The binder covers a patch of Trichophyton peptide-methionine (R)-S-oxide reductase where several strands and their surrounding loops present a mix of aromatic and charged side chains. It is a helical minibinder of 63 residues.

Target sequence: MANYPEKRTDAEWRAVLSPEQFRILRQKGTERAFTGEYDKHMPESGVYQCAGCSAPLYKASHKFKSGCGWPAYFDCIPGAVKRLEDRSFGISRTEIVCSNCGGHLGHVFKGEGYGTPTDERHCVNSISLKFNEDEGAAKTSKENIQVKNPSCSHVIS

Starting binder: NIPLIVAQEILMSEDYKELQKHYSIDQMIDLAKQALPMIKSKEAREQVKAAIKSLKKLKKEQQ

This is the structural model for those sequences.
Amino acid sequence: MANYPEKRTDAEWRAVLSPEQFRILRQKGTERAFTGEYDKHMPESGVYQCAGCSAPLYKASHKFKSGCGWPAYFDCIPGAVKRLEDRSFGISRTEIVCSNCGGHLGHVFKGEGYGTPTDERHCVNSISLKFNEDEGAAKTSKENIQVKNPSCSHVIS
Amino acid sequence: NIPLIVAQEILMSEDYKELQKHYSIDQMIDLAKQALPMIKSKEAREQVKAAIKSLKKLKKEQQ
């Protein structure tokens, strides 16, 4: 079921999104290849957030150079991205959307041989994203995942 | 490499409206066919083949 934590009507989304953001995030539009703000953007750190709801989606460390004309990510922040089957025009594809608001991001492709850790490419519209240089932006989900057992410390004064 | 770029735009787009500003349906079919031997992934090659079939159907519907 397409039941997202962040819910708004189309009118409410239009009040806060630019026309192009609405076309892509809410109407599943696609920006032209090589035109997006983040296509060639390769920061050392930071977080790409959903442009609609500000949910953290990708870390800078997830981004790689694909040469395909859109921002490419081999992984996402855990739980941030939902996959939906897309059979448009008889082509079987996997749509990716923001898990928080359902905003359209793009598609994920598999098995392309880029040599990344996952062999997946999240191919994402720049207009669906906004970049935040603060790595702390990723902490709105439970980023503190694993802490080694701290009781194993033997400190004797 | 224009054939690979066009094949990628075809697979990324929900419809072909933006591409039709720059390429006819025949050109898209031809460029996608040219891209096929350059695509290393079997899955991506099958998707491009499916896209070519979809474009041929669209061409027939416009006649």
């Amino acid at each position: 079921m397409a039941n997202y934590p962040e819910k708004r009507t189309d009118a409410e989304w239009r009040a806060v999104l630019s026309p192009e953001q609405f076309r892509i995030l809410r109407q599943k539009g696609t920006e032209r290849a090589f035109t997006g703000e983040y296509d060639k953007h390769m920061p050392e750190s930071g977080v790409y957030q959903c442009a609609g709801c500000s949910a953290p989606l990708y870390k800078a460390s997830h981004k790689f150079k694909s040469g395909c004309g859109w921002p490419a990510y081999f992984d996402c922040i855990p739980g941030a991205v939902k996959r939906l089957e897309d059979r448009s025009f008889g082509i079987s594809r996997t749509e990716i959307v923001c898990s928080n608001c359902g905003g359209h991001l793009g598609h994920v492709f598999k098995g392309e041989g880029y040599g990344t850790p996952t062999d997946e490419r999240h191919c994402v519209n720049s207009i669906s994203l906004k970049f935040n240089e603060d790595e702390g932006a990723a902490k709105t989900s439970k980023e503190n995942i694993q802490v080694k057992n701290p009781s194993c410390s033997h400190v004797i004064s | 490499n224009i054939p690979l770029i066009v094949a990628q735009e075809i697979l990324m787009s929900e419809d072909y409206k933006e591409l039709q500003k720059h390429y006819s349906i025949d050109q898209m079919i031809d460029l996608a066919k040219q891209a096929l031997p350059m695509i290393k992934s079997k899955e991506a090659r099958e998707q491009v083949k499916a896209a070519i079939k979809s474009l041929k159907k669209l061409k027939k519907e416009q006649q």

Nothing here was measured: the structures and outcomes are computed, and are presumably sensible guesses. Swapped residues always belong to the binder, and the partners they touch to the target.

The first design was Glu14Leu/Glu18Lys/Lys33Glu. Loop residue Glu14 had touched target Lys28 and hydrogen-bonded to His107, close to the like-charged Asp86. Glu18 had grazed Arg32, and Lys33 had no steady partner. The prediction: a far worse binder than the start. No reliable placement emerged, so repulsion between Lys18 and target Arg32 is only one possible cause.

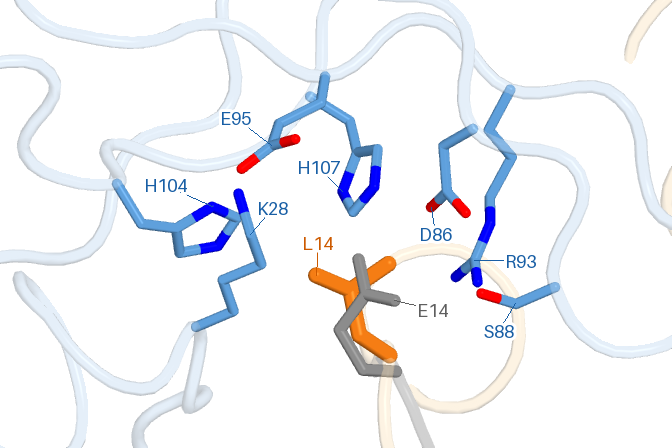
Glu14Leu near target Lys28, Asp86 and His107, with the old side chain gray, the new one orange and target residues blue. Dashes in these pictures mark polar contacts in a single prediction; the text counts only contacts that most of the models share.

Gln8Leu/Glu9Asp/Tyr16Gly came next. In helix 1, Gln8 had rested against target Cys68 and Trp70, while Glu9 lay against Trp70, salt-bridged Arg32 and hydrogen-bonded to the Ala33 backbone. Loop residue Tyr16 had brushed Phe89 and Ile91. This binder was a far weaker predicted hit than the start. Its position was uncertain, perhaps because aspartate fell short of glutamate's partners or glycine loosened the loop.

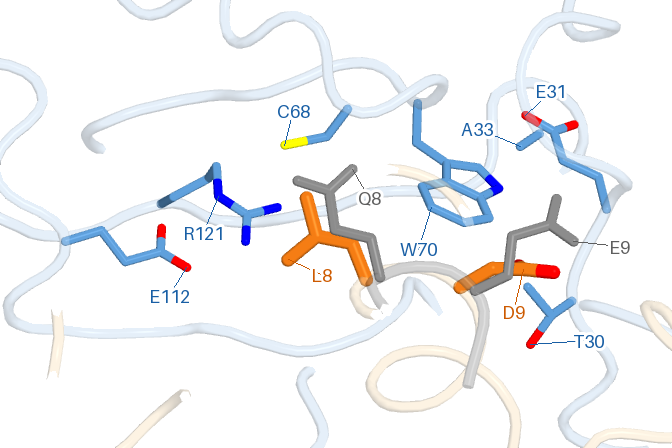
Glu9Asp and Gln8Leu beside target Ala33, Cys68 and Trp70.

Glu9Arg/Glu14Arg/Ala51Glu reversed the charges facing target Arg32 and His107, and replaced a helix 4 alanine lying against Ile91. The change was predicted to hurt binding badly. The complex was poorly defined. An arginine facing another arginine, or a carboxylate facing a hydrophobic side chain, could each have contributed.

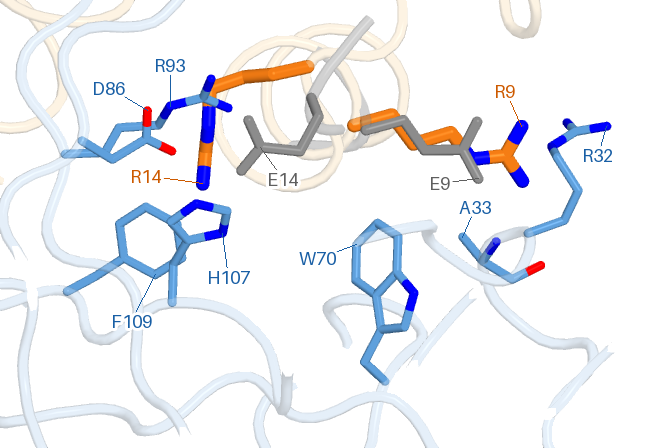
Glu14Arg and Glu9Arg overlaid on the earlier pose, near target Arg32, Asp86 and His107.

In Glu18Lys/Ser41Met/Ala51Ser, the old residues had grazed target Arg32, grazed Gly111 and leaned on Ile91, respectively. If tested, it should come out far behind the start. No dependable pose was found, and such modest contacts do not readily explain so large a loss.

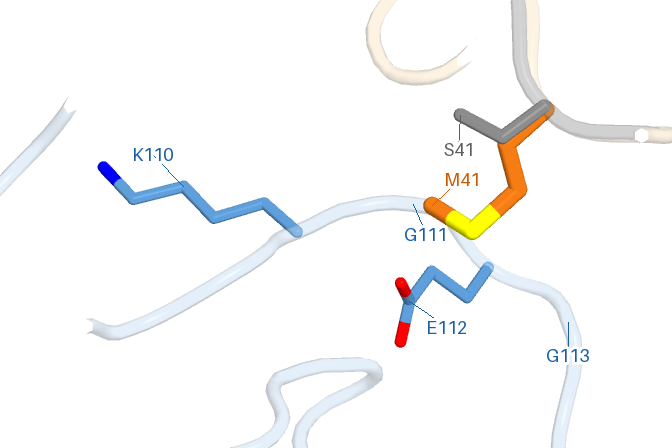
Ser41Met overlaid on the earlier pose, beside target Lys110, Gly111 and Glu112.

Ile5Tyr/Leu11Tyr/Met12Trp put aromatic rings along helix 1. Ile5 had touched target Phe34, Leu11 had met Phe109, and Met12 had nestled among Thr30, Trp70 and Cys123. The variant showed greatly reduced binding in the prediction. It could not be placed with confidence, plausibly because this face of the helix had no room for so much added bulk.

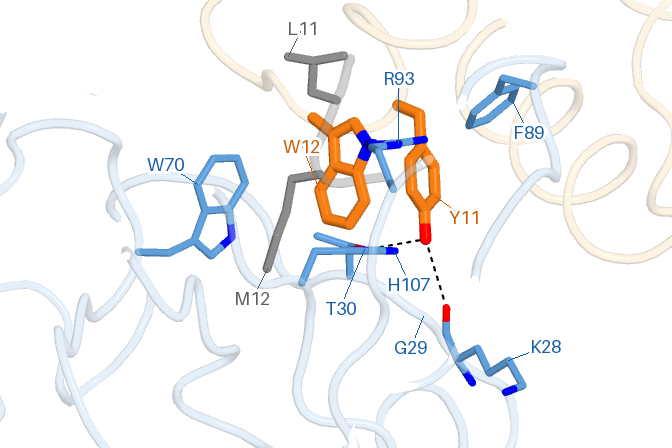
Met12Trp and Leu11Tyr with target Thr30, Trp70 and Arg93.

Glu9Lys/Glu43Val/Ser54Thr replaced the glutamate paired with target Arg32 and two helix 4 residues: Glu43, which had skimmed Lys110, and Ser54, which had touched Phe89. The computed result: a much worse binder. The binding mode was unresolved, and turning a salt bridge into a meeting of positive charges is a reasonable suspect.

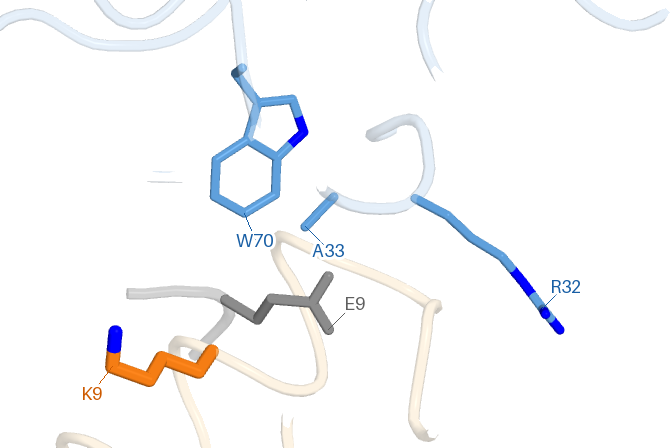
Glu9Lys with target Arg32, Ala33 and Trp70.

Met12Val/Ser13Tyr/Gln47Phe changed the methionine beside target Trp70, a serine whose backbone bonded to Arg93, and a helix 4 glutamine bonded to the Ser92 backbone. This binder was modelled as a far weaker hit than the start. It had no clear docking position. Short, branched valine may fill methionine's space poorly, and a phenylalanine side chain cannot reproduce glutamine's hydrogen bond.

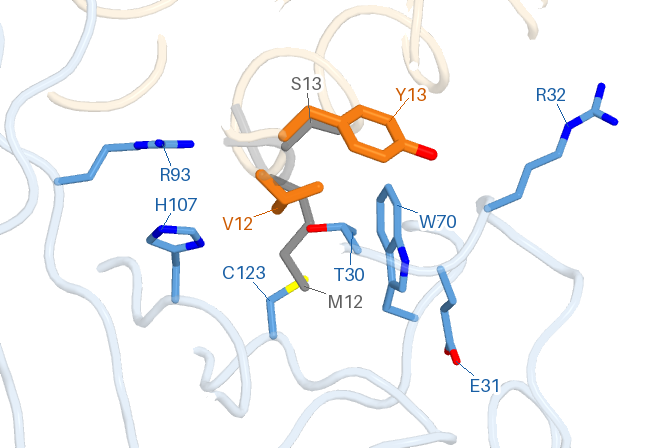
Met12Val and Ser13Tyr among target Thr30, Trp70, Arg93 and Cys123.

Gln8Glu/Ser13Gly/Met38Lys altered the glutamine against target Cys68 and Trp70, the serine bonded to Arg93, and a helix 3 methionine without a steady partner. The change was predicted to hurt binding. Glu8 kept its packing and salt-bridged Arg121, while Gly13 retained the backbone bond. However, the new carboxylate also sat near target Glu112, which may have offset the bridge.

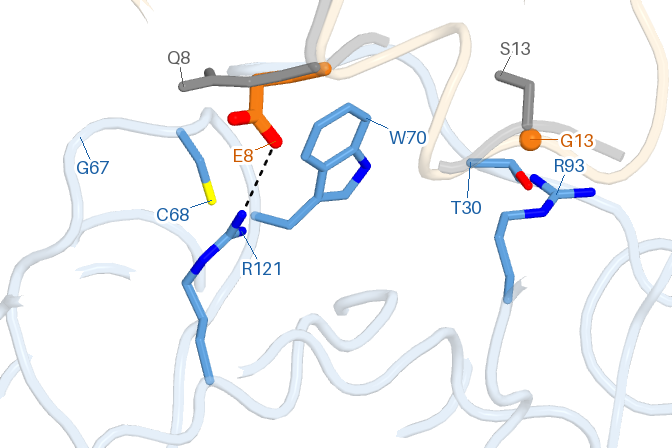
Gln8Glu and Ser13Gly with target Cys68, Trp70, Arg93 and Arg121.

Glu14Gly/His22Glu/Ser54Asn replaced the glutamate near target Asp86 and His107, a helix 2 histidine hydrogen-bonded to Arg32, and the serine against Phe89. In a test, it should come out ahead of the start, and it became the working design. Glu22 salt-bridged Arg32, Asn54 bonded to the Phe89 backbone, and Gly14 made only glancing contacts. Elsewhere, binder Gln8 gained a hydrogen bond to Arg121. Relief of the repulsion from Asp86 and better polar pairing probably helped, though no swap was isolated.

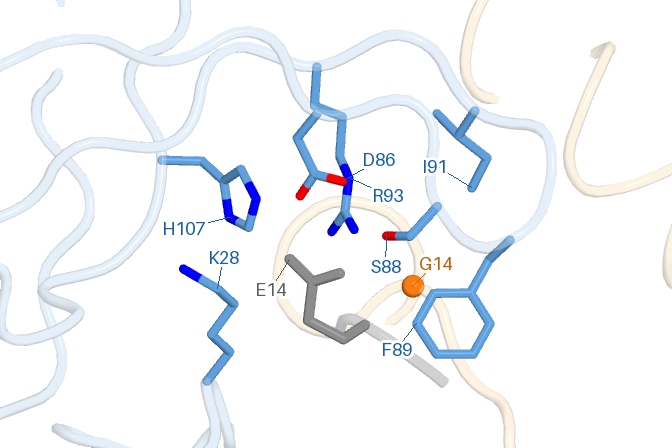
Glu14Gly near target Asp86, Phe89, Arg93 and His107.

On that background came Ile10Leu/Glu18Ile/Ala51Gly. Ile10 and Ala51 had lightly touched target Ile91, and Glu18 now lay against Arg32. The variant showed sharply reduced predicted binding. It lacked a settled pose, possibly because it removed an acid beside Arg32 and put flexible glycine inside helix 4.

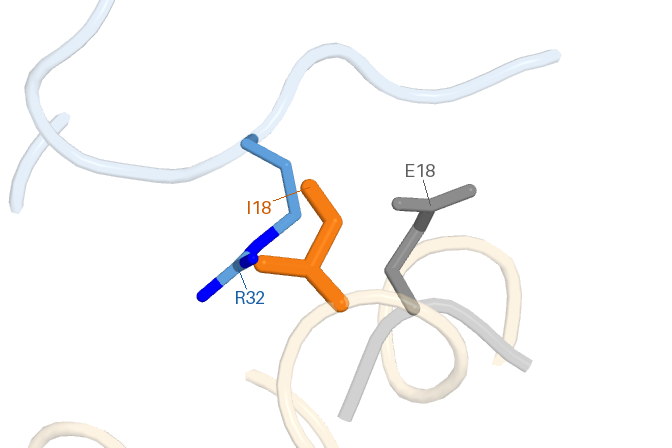
Glu18Ile overlaid on the earlier pose, beside target Arg32.

Glu9Asp/Ser13Ala/Ala50Gly trimmed residues that had salt-bridged target Arg32, touched Thr30 and grazed Gly90, respectively. The prediction: a far worse binder than the working design. No trustworthy contacts could be read, but a shorter reach at position 9 and a less stable helix 4 are both plausible causes.

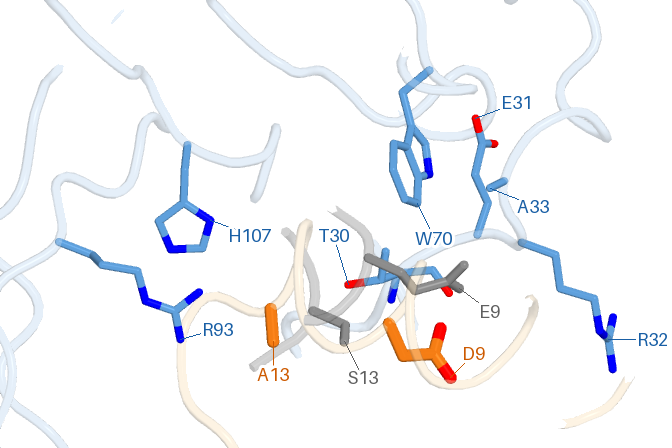
Ser13Ala and Glu9Asp with target Thr30, Arg32 and Trp70.

In Gln8His/Gly14Leu/Asn54Lys, Gln8 had hydrogen-bonded to target Arg121 and Asn54 to the Phe89 backbone, while Gly14 had skimmed Phe89, Ile91 and Arg93. This binder was a much weaker computed hit than the working design. His8 still touched Cys68, Leu14 reached Lys28, and Lys54 lay against Phe89. Both hydrogen bonds were gone, which suggests that simple contact was a poor substitute.

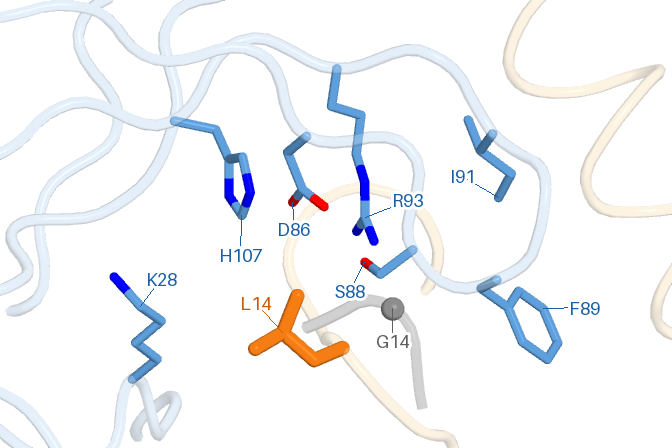
Gly14Leu near target Lys28, Asp86 and Phe89.

Ser13Gln/Gly14Ile/Ser41Glu enlarged three small residues. Ser13 had touched target Thr30, Gly14 had brushed Phe89, and loop residue Ser41 had bonded to the Lys110 backbone beside Gly111 and Glu112. The change was expected to hurt binding severely. No convincing complex formed, perhaps owing to crowding at the end of helix 1 or repulsion between Glu41 and target Glu112.

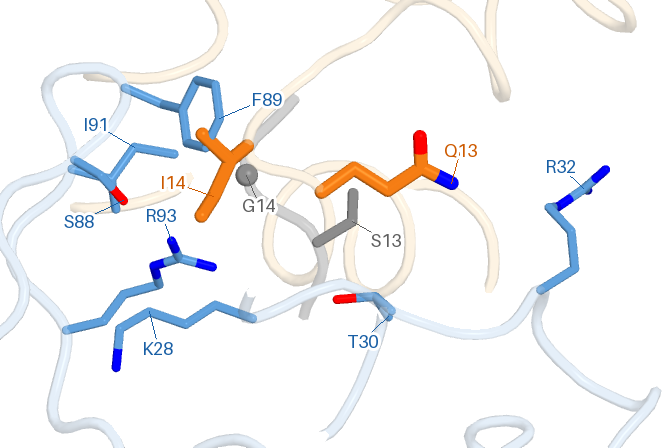
Ser13Gln and Gly14Ile overlaid on the earlier pose, near target Thr30, Phe89 and Arg93.

Asn1Gln/Lys33Glu/Ala44Ile changed residues at the N-terminus, in helix 3 and in helix 4, none of which had steadily touched the target. If tested, it should finish ahead of the working design, so these swaps were carried forward too. Ile44 reached target Phe109 and Glu112, and binder Leu11 gained contact with Ile91. Gln1 and Glu33 still lacked partners, making extra hydrophobic packing the likeliest explanation, although Ala44Ile was never tried alone.

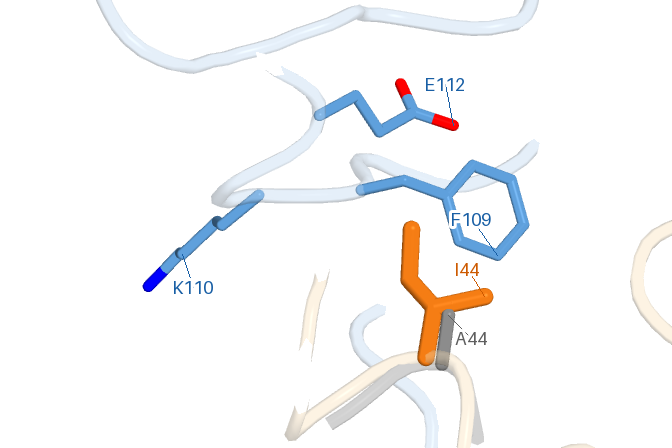
Ala44Ile beside target Phe109, Lys110 and Glu112.

Met12Val/Ala50Glu/Ala51Ser followed. Met12 had sat among target Thr30, Trp70, Cys123 and Val124, with Ala50 grazing Gly90 and Ala51 against Ile91. The variant showed much reduced binding in the model. Val12 touched Trp70, Phe109 and Cys123 but lost Thr30 and Val124, while Ser51 only brushed Ile91. Binder Leu11 and Gln47 also lost Ile91, so looser packing in both areas may be responsible.

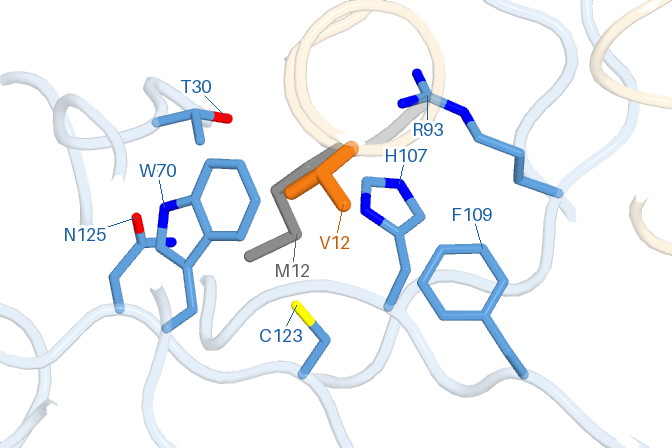
Met12Val among target Thr30, Trp70, Phe109 and Cys123.

Glu9Tyr/Gly14Arg/Leu19Phe replaced the helix 1 glutamate bridging to target Arg32, the glycine near Phe89 and Arg93, and a helix 2 leucine that skimmed Arg32. The computed verdict: a worse binder. Tyr9 kept the packing and the Ala33 bond, Arg14 salt-bridged Asp86, and Phe19 met Thr30 and Arg32. These additions may not have repaid the lost salt bridge at position 9 or the loss of glycine's flexibility.

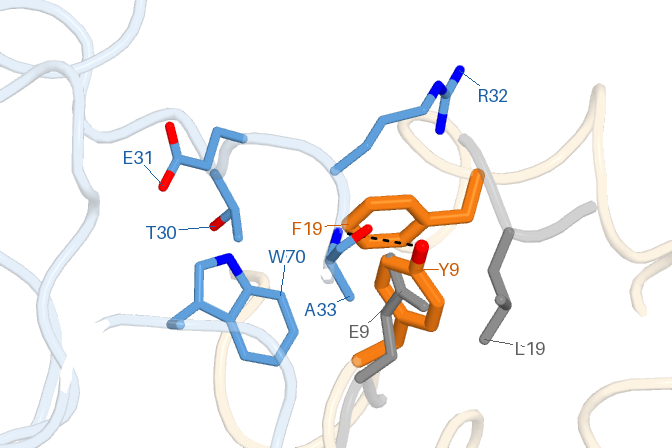
Glu9Tyr and Leu19Phe with target Thr30, Arg32, Ala33 and Trp70.

In Leu11Trp/Ser13Gln/Glu22Lys, Leu11 had lain against target Ile91 and Phe109, Ser13 against Thr30, and Glu22 had paired with Arg32. This binder was a far weaker predicted hit than the working design. Its placement was unreliable, as might follow from extra bulk on helix 1 combined with a positive charge facing Arg32.

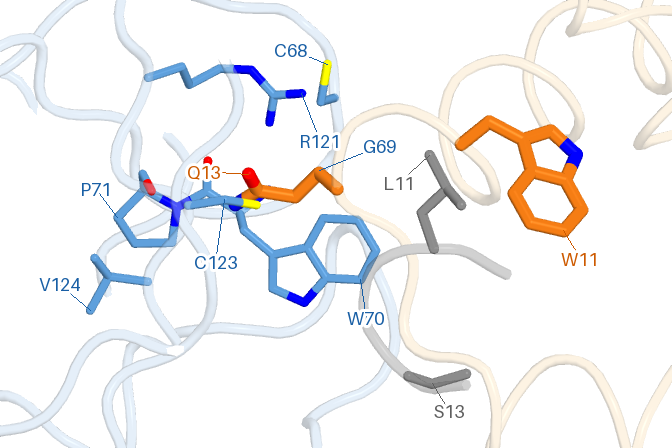
Ser13Gln and Leu11Trp overlaid on the earlier pose, with target Trp70, Arg121 and Cys123.

Glu9Asp/Gln47Leu/Asn54His changed side chains that had bonded to the target backbone: Glu9 at Ala33, Gln47 at Ser92, and Asn54 at Phe89 and Gly90. The change was computed to hurt binding. Asp9 touched only Trp70, losing the Arg32 bridge, while Leu47 met Phe109 and His54 rested on Phe89 and Gly90. All those backbone bonds disappeared, which probably contributed.

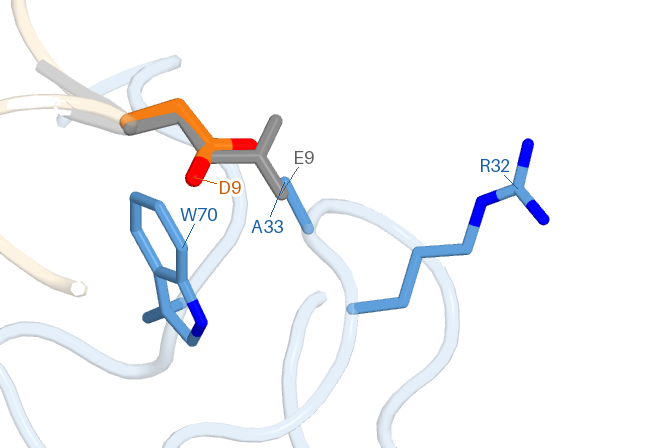
Glu9Asp with target Arg32, Ala33 and Trp70.

Ile5Leu/Asp15Ser/Ser41Asn altered the isoleucine against target Phe34, a loop aspartate against Phe89, and the serine bonded to the Lys110 backbone. If tested, it should land far behind the working design. Leu5 kept Phe34, but Ser15 had no steady partner and Asn41 only grazed Lys110 and Gly111. Binder Glu9 also lost its Ala33 bond, hinting that the loop contacts had helped seat helix 1.

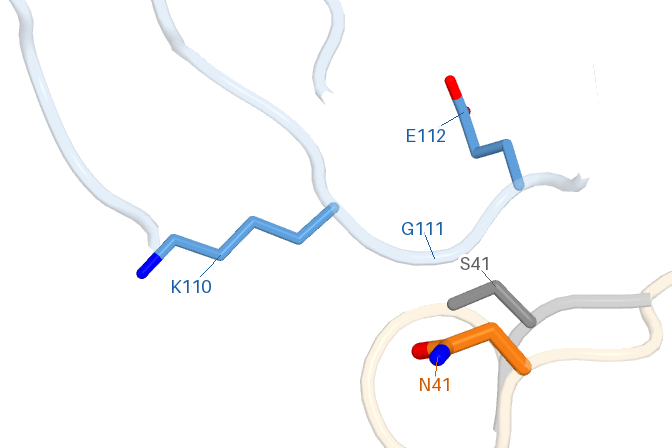
Ser41Asn beside target Lys110, Gly111 and Glu112.

The best design overall combined Glu14Gly/His22Glu/Ser54Asn with Asn1Gln/Lys33Glu/Ala44Ile. It was predicted to bind far better than the start, with a confidently modelled interface.

Final binder: QIPLIVAQEILMSGDYKELQKEYSIDQMIDLAEQALPMIKSKEIREQVKAAIKNLKKLKKEQQ

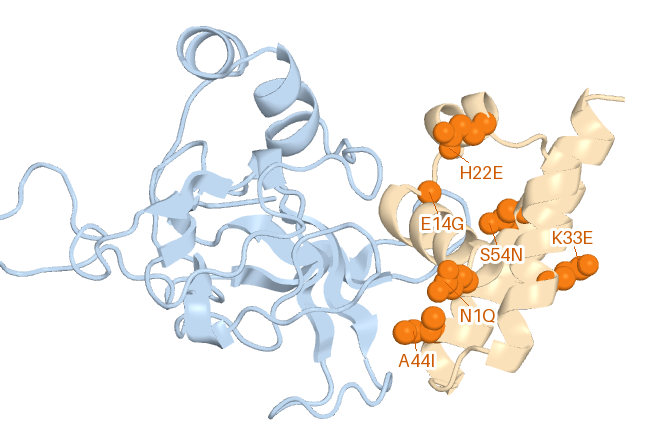
The final complex, with the target pale blue, the binder pale orange and side chains that differ from the start as orange spheres.

For this target, the predictions favor an interface built around helix 1. That means a long, flexible Met12 against target Trp70 and Cys123, aliphatic Leu11 against Ile91 and Phe109, Ile5 on Phe34, and a neutral Gln8 bonded to Arg121. They also favor glutamates at binder positions 9 and 22 to pair with target Arg32.

Around that core, the preferred binder has small residues at 13, 14 and 51, Asp15 against target Phe89, and hydrophobic Ile44 against Phe109. Its Ser41, Gln47 and Asn54 supply polar side chains that reach the target's loop backbones. Because swaps always came in groups, each preference is an inference. The predictions argue against positive charges facing target Arg32, a shortened side chain at binder position 9 or 12, large rings at 11 to 13, and glycine within helix 4.